# Designing a minibinder against an Actinomyces carboxymethylenebutenolidase

The target sequence, possibly one domain of the enzyme: MPVLRVPLTVPTREGGVLDGVLSRPAELALTGEDAVAAPSGARPPLVVVSHGFRSDLTRTQPVADDLAEAGAATYRFTFRGGSAAGDMTGMSVLTEIADLADVIDAALAGSASGEGEWGAVDATRLALVGQSQGGAVSLYTAARRPESVASVVAWYPALCITDDLHRGLGSLDAVGETFTWMGQLLGRRYAADVWDLDVDAELARVTAPTLLVHGTHDPLVPLTWSERAADVIPDARLLRVNGAQHGFHATDLATALAATRAHLARTGIL

The starting binder, 78 residues long: DDDDDDFDDDEIEEMSSAFMDRYSRLMDRLDDDDDDDDDEEELEELRMMFIAFMHRISSSPNVNSELLSSFRKLFLAL

The two are predicted to dock like this:
């Protein structure tokens, strides 16, 4: 199914702008028979796709396009300070939760008004799909906005961040205004904002049906974090991708995409 | 703390072998002088995984020094 891609920005509550792409299925062209109209009176549901640490919206395009071909509208965007192409020192899990909340709010408002590009989607049927840090951000956003999020899929969600920071730093006193973490210069807030985050308490508040997809050989985010999340989240399923590391490629990517579509179909998004 | 190890020795060996295989294949592609965005992205993924893996195993008393040396060489190459 062909996909229409539209650049679409979202203003943030702090006065900045998120860059993104809204993708949606294009109607099929007539082939000499009566048109099978896409439901022209029915707008597609929305899936918001969140990238991981030190990444950008180009990383989420395969997921976003796959879901658009399956009949959803998708929005993929770059978090403030999320990309190594710019300054990452203002970014944290909490600033990313705020950015994702701004995307959801813009989509809901535009969908309700019928104006602009958001007028082409039904944002009352909204799912989150996130990768790595974007997976954790998606889960935490769903926990904090249960009425806005109908379904969640998290690929190798980076639920380990707080634990890793404690282990690696020992104390917030070890961190100045900036520090190097995983090869990137970050601001103190990356550690400070999540230092006391209670991951189990956040996950216990996720009421949306949730699919976790995690490679069994992931050295970046140990599988045990998704196993724990599946135990804590009231309505969760875990797909273990045998042999996969962090980031899905080839057959593993196909497996993750198929499971994502199946979950979204089962939960009424697709 | 002894119970803070994320991976046992068998897991470390298995993951190390997979890293070296992936690294070798990536270096072969880069030697062909056809460096594209997908190769650069895969290199960064490999770099992030090595950094995280080194952090998780560096405190383990059972980590083979030869393995650590191999990872340090790979990390410096990235």
């Amino acid at each position: 199914m062909p996909v229409l891609r539209v650049p679409l920005t979202v203003p943030t509550r702090e006065g900045g702008v998120l860059d993104g792409v809204l993708s949606r299925p294009a109607e099929l062209a007539l082939t000499g028979e009566d048109a099978v109209a896409a439901p022209s009176g029915a707008r597609p549901p929305l899936v918001v796709v969140s990238h991981g640490f030190r990444s950008d919206l180009t990383r989420t395009q395969p997921v976003a396009d796959d879901l658009a071909e399956a009949g959803a509208a998708t929005y993929r965007f770059t978090f403030r300070g999320g990309s190594a192409a710019g300054d990452m020192t203002g970014m944290s899990v909490l600033t990313e939760i705020a950015d994702l909340a701004d995307v959801i709010d813009a989509a809901l408002a535009g969908s309700a008004s019928g104006e602009g590009e958001w007028g082409a989607v039904d944002a009352t049927r909204l799912a989150l799909v996130g990768q790595s840090q974007g997976g954790a951000v998606s889960l935490y956003t769903a926990a904090r906005r249960p009425e806005s999020v109908a379904s969640v899929v998290a690929w190798y969600p980076a639920l380990c961040i707080t634990d890793d920071l404690h282990r690696g730093l020992g104390s917030l006193d070890a961190v100045g205004e900036t520090f190097t973490w995983m090869g990137q210069l970050l601001g103190r807030r990356y550690a400070a904002d999540v230092w006391d985050l209670d991951v189990d308490a956040e996950l216990a508040r996720v009421t949306a049906p949730t699919l976790l997809v995690h490679g069994t050989h992931d050295p970046l985010v140990p599988l045990t974090w998704s196993e724990r999340a599946a135990d804590v989240i009231p309505d969760a399923r875990l797909l273990r991708v045998n042999g996969a590391q962090h980031g899905f490629h080839a057959t593993d990517l196909a497996t993750a995409l198929a499971a994502t579509r199946a979950h979204l179909a089962r939960t009424g998004i697709l | 703390d002894d119970d803070d190890d994320d991976f046992d020795d068998d897991e470390i060996e298995e993951m190390s072998s997979a890293f070296m295989d992936r690294y070798s294949r990536l270096m072969d592609r880069l030697d062909d002088d056809d460096d594209d965005d997908d190769d650069e992205e895969e290199l960064e993924e490999l770099r992030m995984m090595f950094i995280a893996f080194m952090h998780r195993i560096s405190s383990s008393p059972n980590v083979n020094s030869e393995l650590l040396s191999s990872f340090r060489k790979l990390f410096l190459a990235l």

The target site includes a helical stretch carrying Asp163, Asp164 and Arg167, with Trp181 and Met182 nearby. It continues through the His217–Pro222 loop and the helix bearing Trp225 to the Gln245–His249 loop, Arg54 and Arg59.

Every structure and effect here is computed by comparing predicted interfaces, and nothing is measured. All mutations are in the binder, and each mutant is judged against the parent sequence, meaning the best design so far.

## 1. p.Asp4Lys, p.Ala18Glu, p.Glu44Val, p.Glu45Tyr

These mutations fall in the N-terminal loop, helix 1 and helix 2. The starting binder cannot be placed reliably on the target, so the old residues have no assignable partners. One would expect this mutant, from the modelling, to bind more weakly. It cannot be placed either, which leaves the cause open.

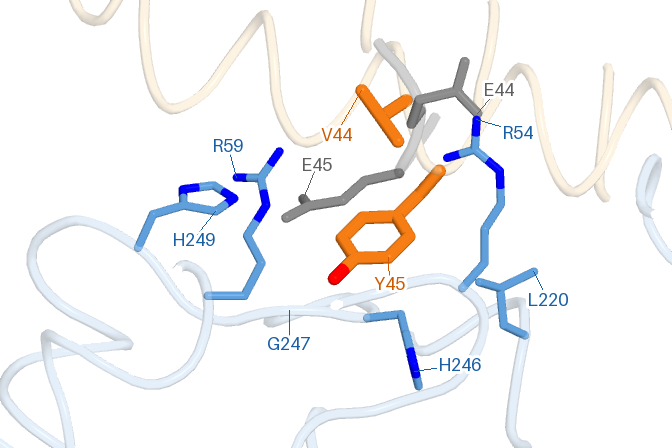
Binder mutations p.Glu45Tyr and p.Glu44Val near target Arg54, Arg59 and His249, with old side chains gray, new ones orange and target residues blue. Throughout, dashed lines are the polar contacts of just the one model drawn; some don't hold up in repeat predictions, and the text doesn't count them.

## 2. p.Asp2Ser, p.Glu41Asn

Two acids without known partners, in the N-terminal loop and helix 2, become neutral and polar. Predicted recognition of the target is about the same. The binding mode remains uncertain, and the parent stays.

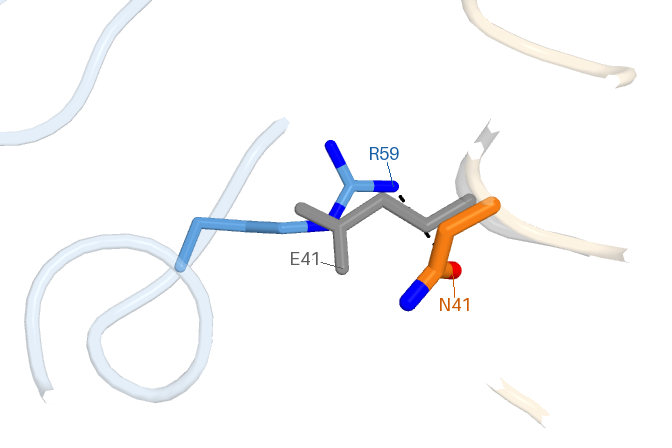
Binder mutation p.Glu41Asn beside target Arg59.

## 3. p.Phe19Asp, p.Met48Tyr

Helix 1 trades an aromatic ring for an acid, and helix 2 trades a flexible side chain for a ring. Neither old residue has a defined contact. Against the parent, the computed result is worse. Losing hydrophobic surface at 19 may matter, but there is no trustworthy complex to check.

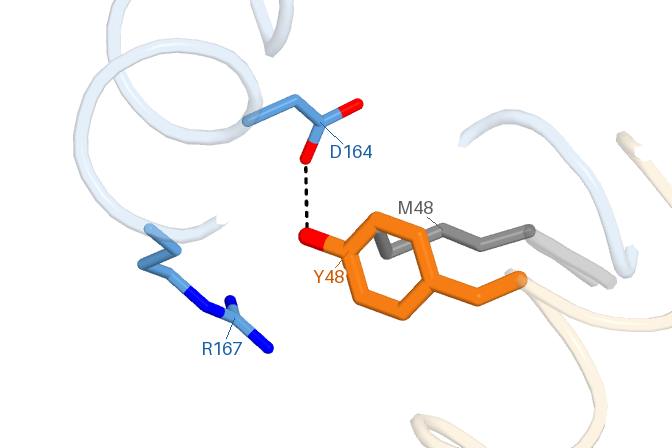
Mutation p.Met48Tyr with target Asp164 and Arg167, the old binder superposed on the new pose.

## 4. p.Phe7Asp, p.Glu14Ser, p.Ala52Tyr, p.Arg56Ile

This set spans the N-terminal loop and the first two helices, again with no contacts to go on. When it is introduced, predicted binding declines. No settled arrangement emerges to explain why, and the starting sequence remains the parent.

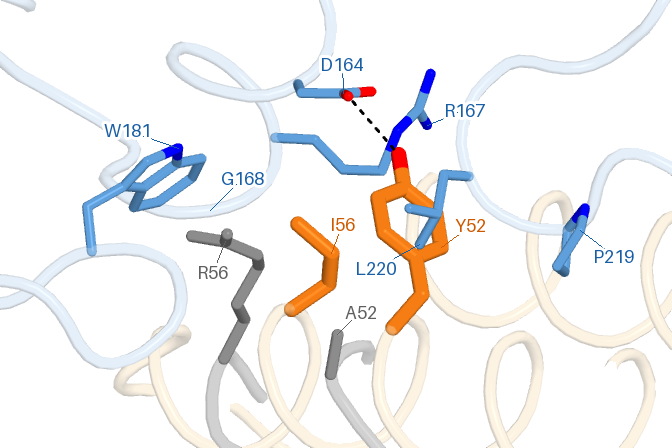
Mutations p.Arg56Ile and p.Ala52Tyr near target Asp164, Pro219 and Leu220, the old binder superposed on the new pose.

## 5. p.Asp4Leu, p.Asp5Ser, p.Met49Asn, p.Ser59Ile

Two N-terminal acids and two helix 2 residues change, none with an established partner. The change is predicted to help binding, and this mutant becomes the parent.

There is now a credible complex. Binder Leu4 lies against target Thr224, Trp225 and Arg228, its backbone hydrogen-bonding to Thr224. Binder Ser5 hydrogen-bonds to target Asp163 and Trp225. Binder Asn49 sits against target Pro219 and His246 and bonds to the His246 backbone, while binder Ile59 touches target Asp164. Removing negative charge near the target's aspartates plausibly helps, though the credit belongs to the set.

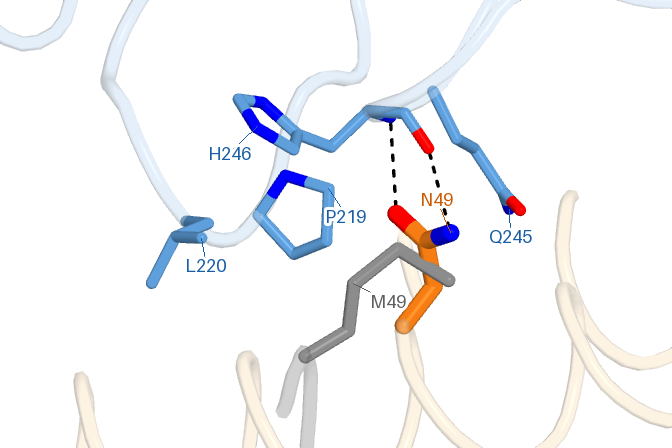
Binder mutation p.Met49Asn among target Pro219, Leu220, Gln245 and His246.

## 6. p.Leu4Tyr, p.Met15Asn, p.Glu42Phe, p.Ile59His

Leu4 occupies the target's Trp225 patch. In the binder's helices, Met15 touches target His217, Glu42 target His249 and Ile59 target Asp164. One would expect this mutant to bind far more weakly, and the model no longer places it reliably. Disturbing several packing contacts together is a likely reason, with no single culprit identifiable.

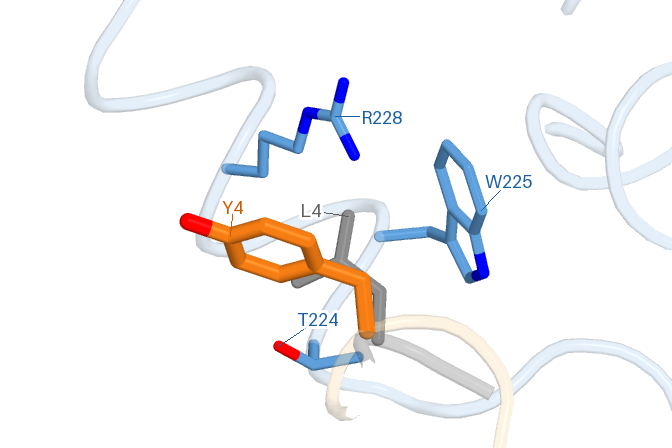
Binder mutation p.Leu4Tyr against target Thr224, Trp225 and Arg228.

## 7. p.Ala18Asp, p.Arg22Ser, p.Asp36Ser, p.Leu74Met

In helix 1, Ala18 grazes target His217, and Arg22 hydrogen-bonds to target Gln245 and His249. Loop residue Asp36 and helix 3 residue Leu74 make no lasting contact. Modelled recognition is poorer in this mutant.

Binder Asp18 only brushes target His217 and Gln245, Ser22 only brushes Gln245, and the other two stay clear. Serine probably lacks the reach to replace arginine's hydrogen bonds.

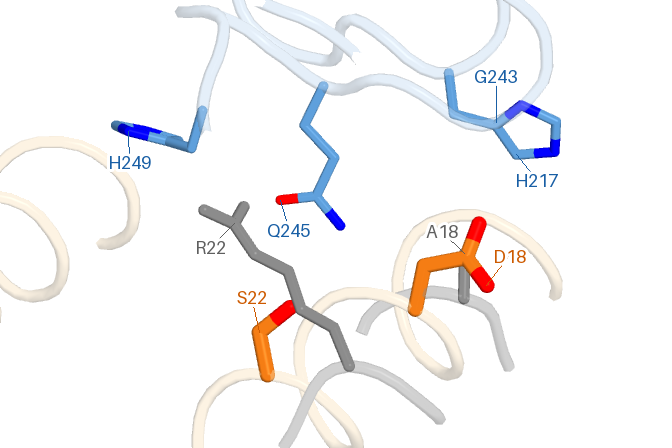
Binder mutations p.Ala18Asp and p.Arg22Ser near target His217, Gln245 and His249.

## 8. p.Ser5Ala, p.Ile59Asn

Binder Ser5 bonds to target Asp163 and Trp225, and binder Ile59 rests on target Asp164. Relative to the parent, the prediction is much worse, with no dependable binding mode. Alanine lacks the hydroxyl and asparagine offers less hydrophobic surface, so either loss could be responsible.

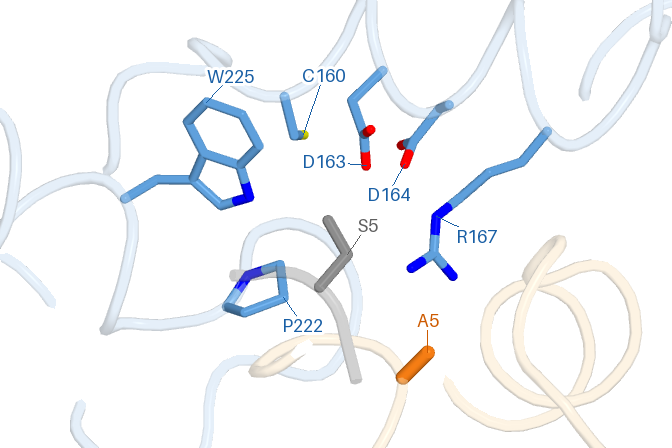
Mutation p.Ser5Ala near target Asp163, Asp164 and Trp225, the mutant superposed on the earlier design's pose.

## 9. p.Glu42Arg, p.Glu45Val

Both helix 2 glutamates lean on target His249. With these mutations introduced, computed binding holds steady, so the parent is kept.

Binder Val45 still touches His249, while Arg42 has no stable partner. Binder Arg22 gives up its bond to target His249 but gains one to the target's Gly243 backbone and packs against Gln245. These exchanges may cancel out.

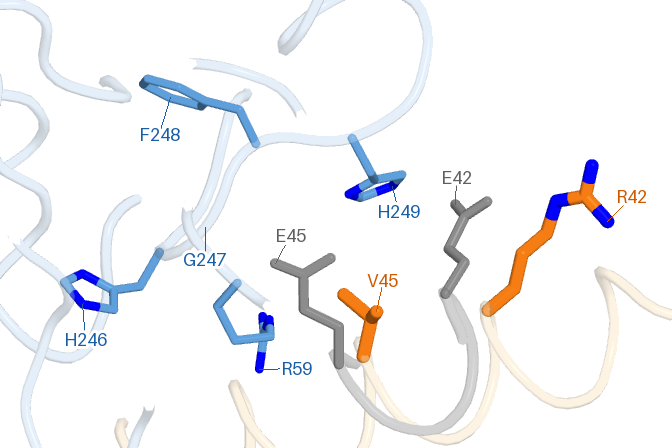
Binder mutations p.Glu45Val and p.Glu42Arg near target Arg59 and His249.

## 10. p.Ala52Ile, p.Phe53Val, p.His55Gln, p.Arg56Phe

Along helix 2, Ala52 touches target Leu220, Phe53 target Pro219, and His55 target Trp181 and Met182. Binder Arg56 forms a salt bridge with target Asp164, bonds to the Leu220 backbone and lies against Pro222. The change is predicted to hurt binding severely, leaving the complex undefined.

Phenylalanine can make neither of arginine's polar interactions, and isoleucine may crowd position 52, but the effects cannot be separated.

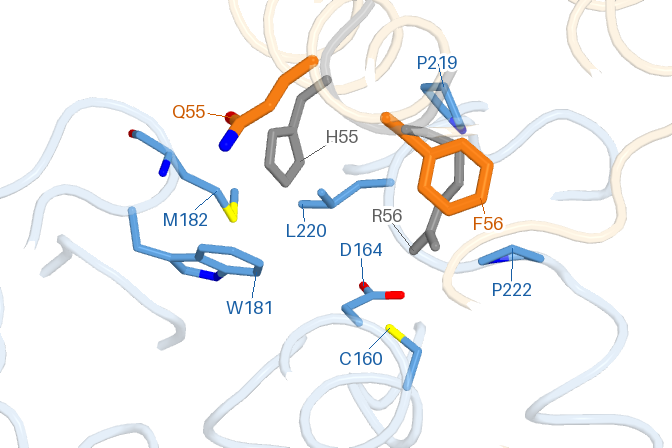
Mutations p.His55Gln and p.Arg56Phe near target Asp164, Trp181 and Leu220, the mutant superposed on the earlier design's pose.

## 11. p.Phe53Tyr

This adds a hydroxyl to the helix 2 ring that meets target Pro219. The model leads one to expect weaker binding. Tyrosine keeps the proline contact, so the contacts do not explain the drop. Perhaps the hydroxyl is awkward to accommodate without a partner.

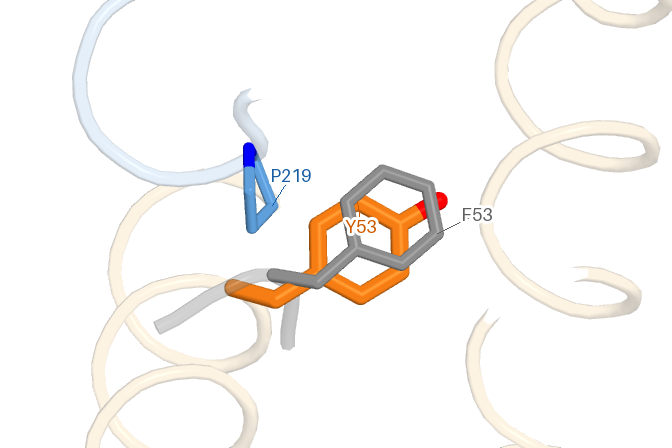
Binder mutation p.Phe53Tyr beside target Pro219.

## 12. p.Asp6Asn, p.Glu14Asp, p.Leu46Lys, p.Phe53Leu

Loop residue Asp6 pairs with target Arg167, and Glu14 in helix 1 hydrogen-bonds to target His217. In helix 2, Leu46 skims target Gln245 and Phe53 meets target Pro219. Predicted recognition is far poorer, and the mutant has no reliable placement. Shortening the acid at 14 or losing the ring at 53 could contribute, though neither is tested alone.

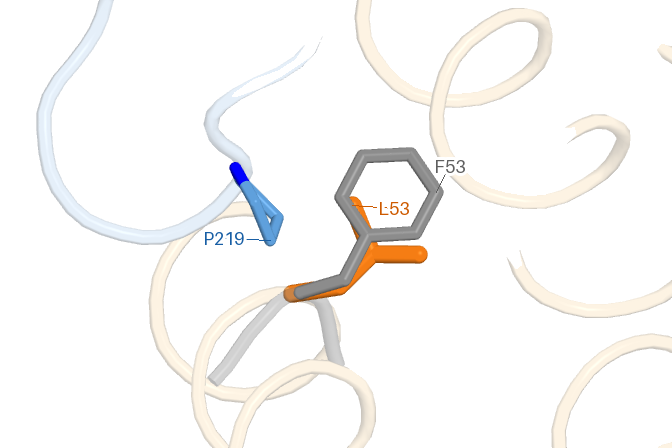
Binder mutation p.Phe53Leu beside target Pro219.

## 13. p.Glu45Asp, p.Ile51Met

In helix 2, Glu45 rests on target His249, while Ile51 has no consistent contact. The computed comparison favors this mutant, which becomes the parent.

Binder Asp45 forms a salt bridge with target Arg59 and a hydrogen bond to His249, and binder Glu41 now engages both too. The shorter acid probably positions its charge better. Met51 makes no steady contact, but its contribution cannot be excluded. The gain comes despite lost contacts from binder Ser5 to target Asp163, Arg22 to target His249 and His55 to target Trp181.

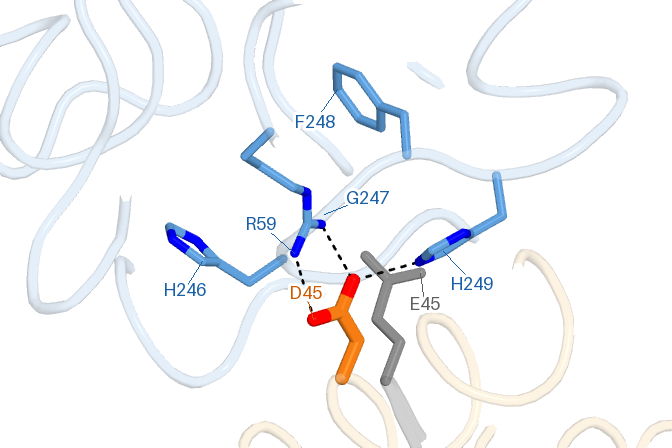
Binder mutation p.Glu45Asp with target Arg59 and His249.

## 14. p.Phe7Tyr, p.Asn49Tyr

Loop residue Phe7 covers target Pro219 and Pro222. Asn49 in helix 2 fits against target Pro219, Gln245 and His246, bonding to the His246 backbone. When both become tyrosine, modelled binding falls sharply.

Binder Tyr7 gains a bond to the target's Asp218 backbone and Tyr49 to its Gly247 backbone, and binder Ser5 and His55 recover contacts. However, both tyrosines leave target Pro219, and binder Glu41 loses target Arg59 and His249. The added bulk probably shifts the fit at a cost that new hydrogen bonds cannot repay.

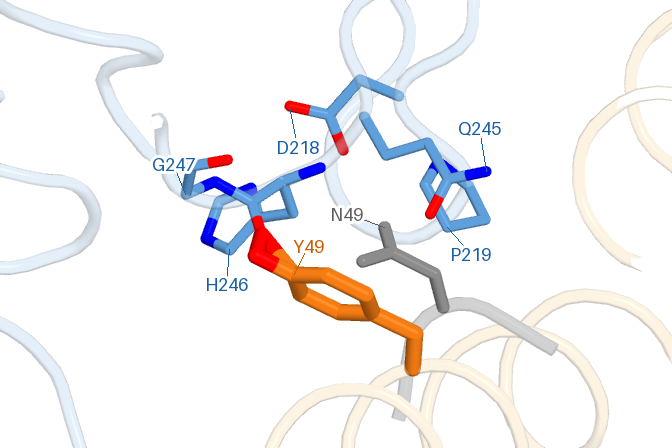
Binder mutation p.Asn49Tyr near target Pro219, His246 and Gly247.

## 15. p.Asp1Ser

The binder's N-terminal aspartate has no regular partner. The change is predicted to be neutral for binding, and the parent stays. Serine finds no partner either. Binder Asp3 loses both a salt bridge to target Arg167 and an unfavorable approach to target Asp163, which may balance.

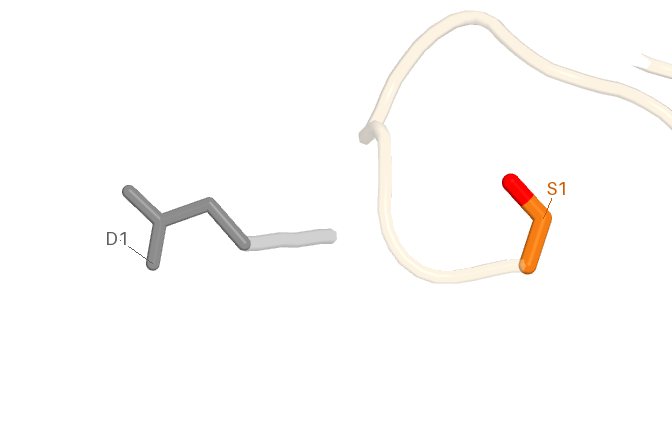
Mutation p.Asp1Ser, the old binder superposed on the new pose, with no target residue close enough to draw.

## 16. p.Asp8Ser, p.His55Phe

In the current parent, neither loop residue Asp8 nor helix 2 residue His55 touches the target consistently. One would expect this mutant to bind more tightly, and it is carried forward.

Binder Phe55 settles against target Asp164, while Ser8 stays free. Binder Met51 now reaches target Met182 and Ser5 regains target Asp163, although Glu41 leaves target His249. The nonpolar ring likely seats this end of helix 2 better, but reduced negative charge at 8 may also help.

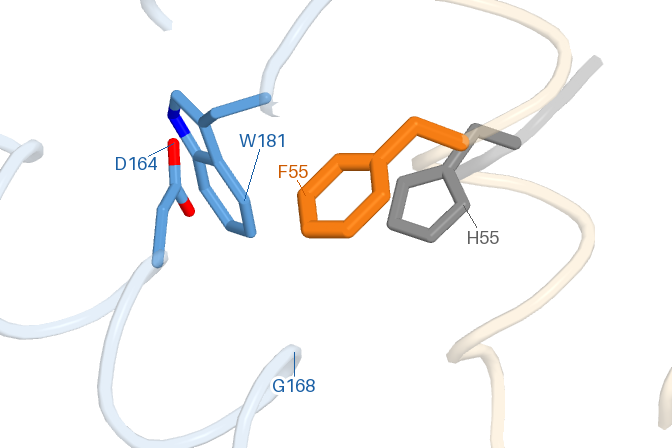
Binder mutation p.His55Phe near target Asp164, Gly168 and Trp181.

## 17. p.Asp6Leu

Asp6, in the N-terminal loop, forms a salt bridge with target Arg167. Predicted recognition is better in the mutant, which becomes the parent.

Leucine packs against the same arginine, and binder Ser5 gains a hydrogen bond to target Asp164. Arginine has a hydrocarbon stem that suits leucine, and removing an acid may ease repulsion from target Asp163 and Asp164. This mutation stands alone, so the predicted gain is its own.

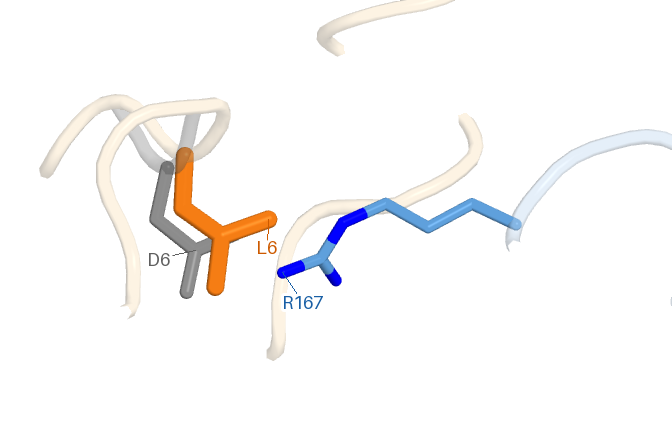
Binder mutation p.Asp6Leu against target Arg167.

## What the predictions favor

Mutant 17 is the best overall, with a confidently modelled interface and far better predicted binding than the start. It accumulates the mutations of mutants 5, 13, 16 and 17.

Final sequence: DDDLSLFSDDEIEEMSSAFMDRYSRLMDRLDDDDDDDDDEEELEDLRMNFMAFMFRISISPNVNSELLSSFRKLFLAL

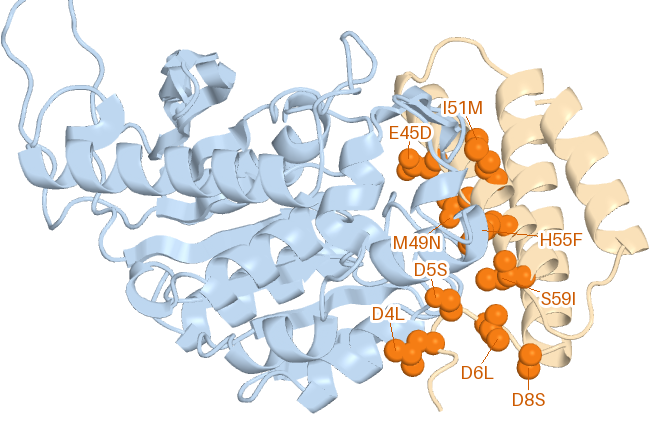
The final complex, with the target pale blue, the binder pale orange and side chains that differ from the start as orange spheres.

In the binder's N-terminal loop, the predictions favor leucine at 4 on the target's Trp225 patch, serine at 5 bonding to target Asp163, Asp164 and Trp225, and leucine at 6 on target Arg167. Binder Asp3 supplies a salt bridge to that arginine.

Target Pro219 and Leu220 attract mostly nonpolar packing, from binder Phe7, Met15, Phe19, Met48, Ala52 and Phe53. Binder Met51, Phe55 and Ile59 extend this coverage to target Met182, Trp181 and Arg167, respectively.

Polar side chains do best with specific partners: binder Arg56 with target Asp164, Asn49 with the target's His246 backbone, Glu14 with target His217 and Arg22 with target Gln245. Acids suit the basic patch, where binder Glu41 and Asp45 meet target Arg59 and Glu44 meets target Arg54.

The models argue against tyrosine at 53 and aspartate at 6, both isolated by single mutations. Evidence from combined mutations also discourages paired tyrosines at 7 and 49, polar replacements for Ile59, and removing Arg22, Arg56 or the Ser5 hydroxyl.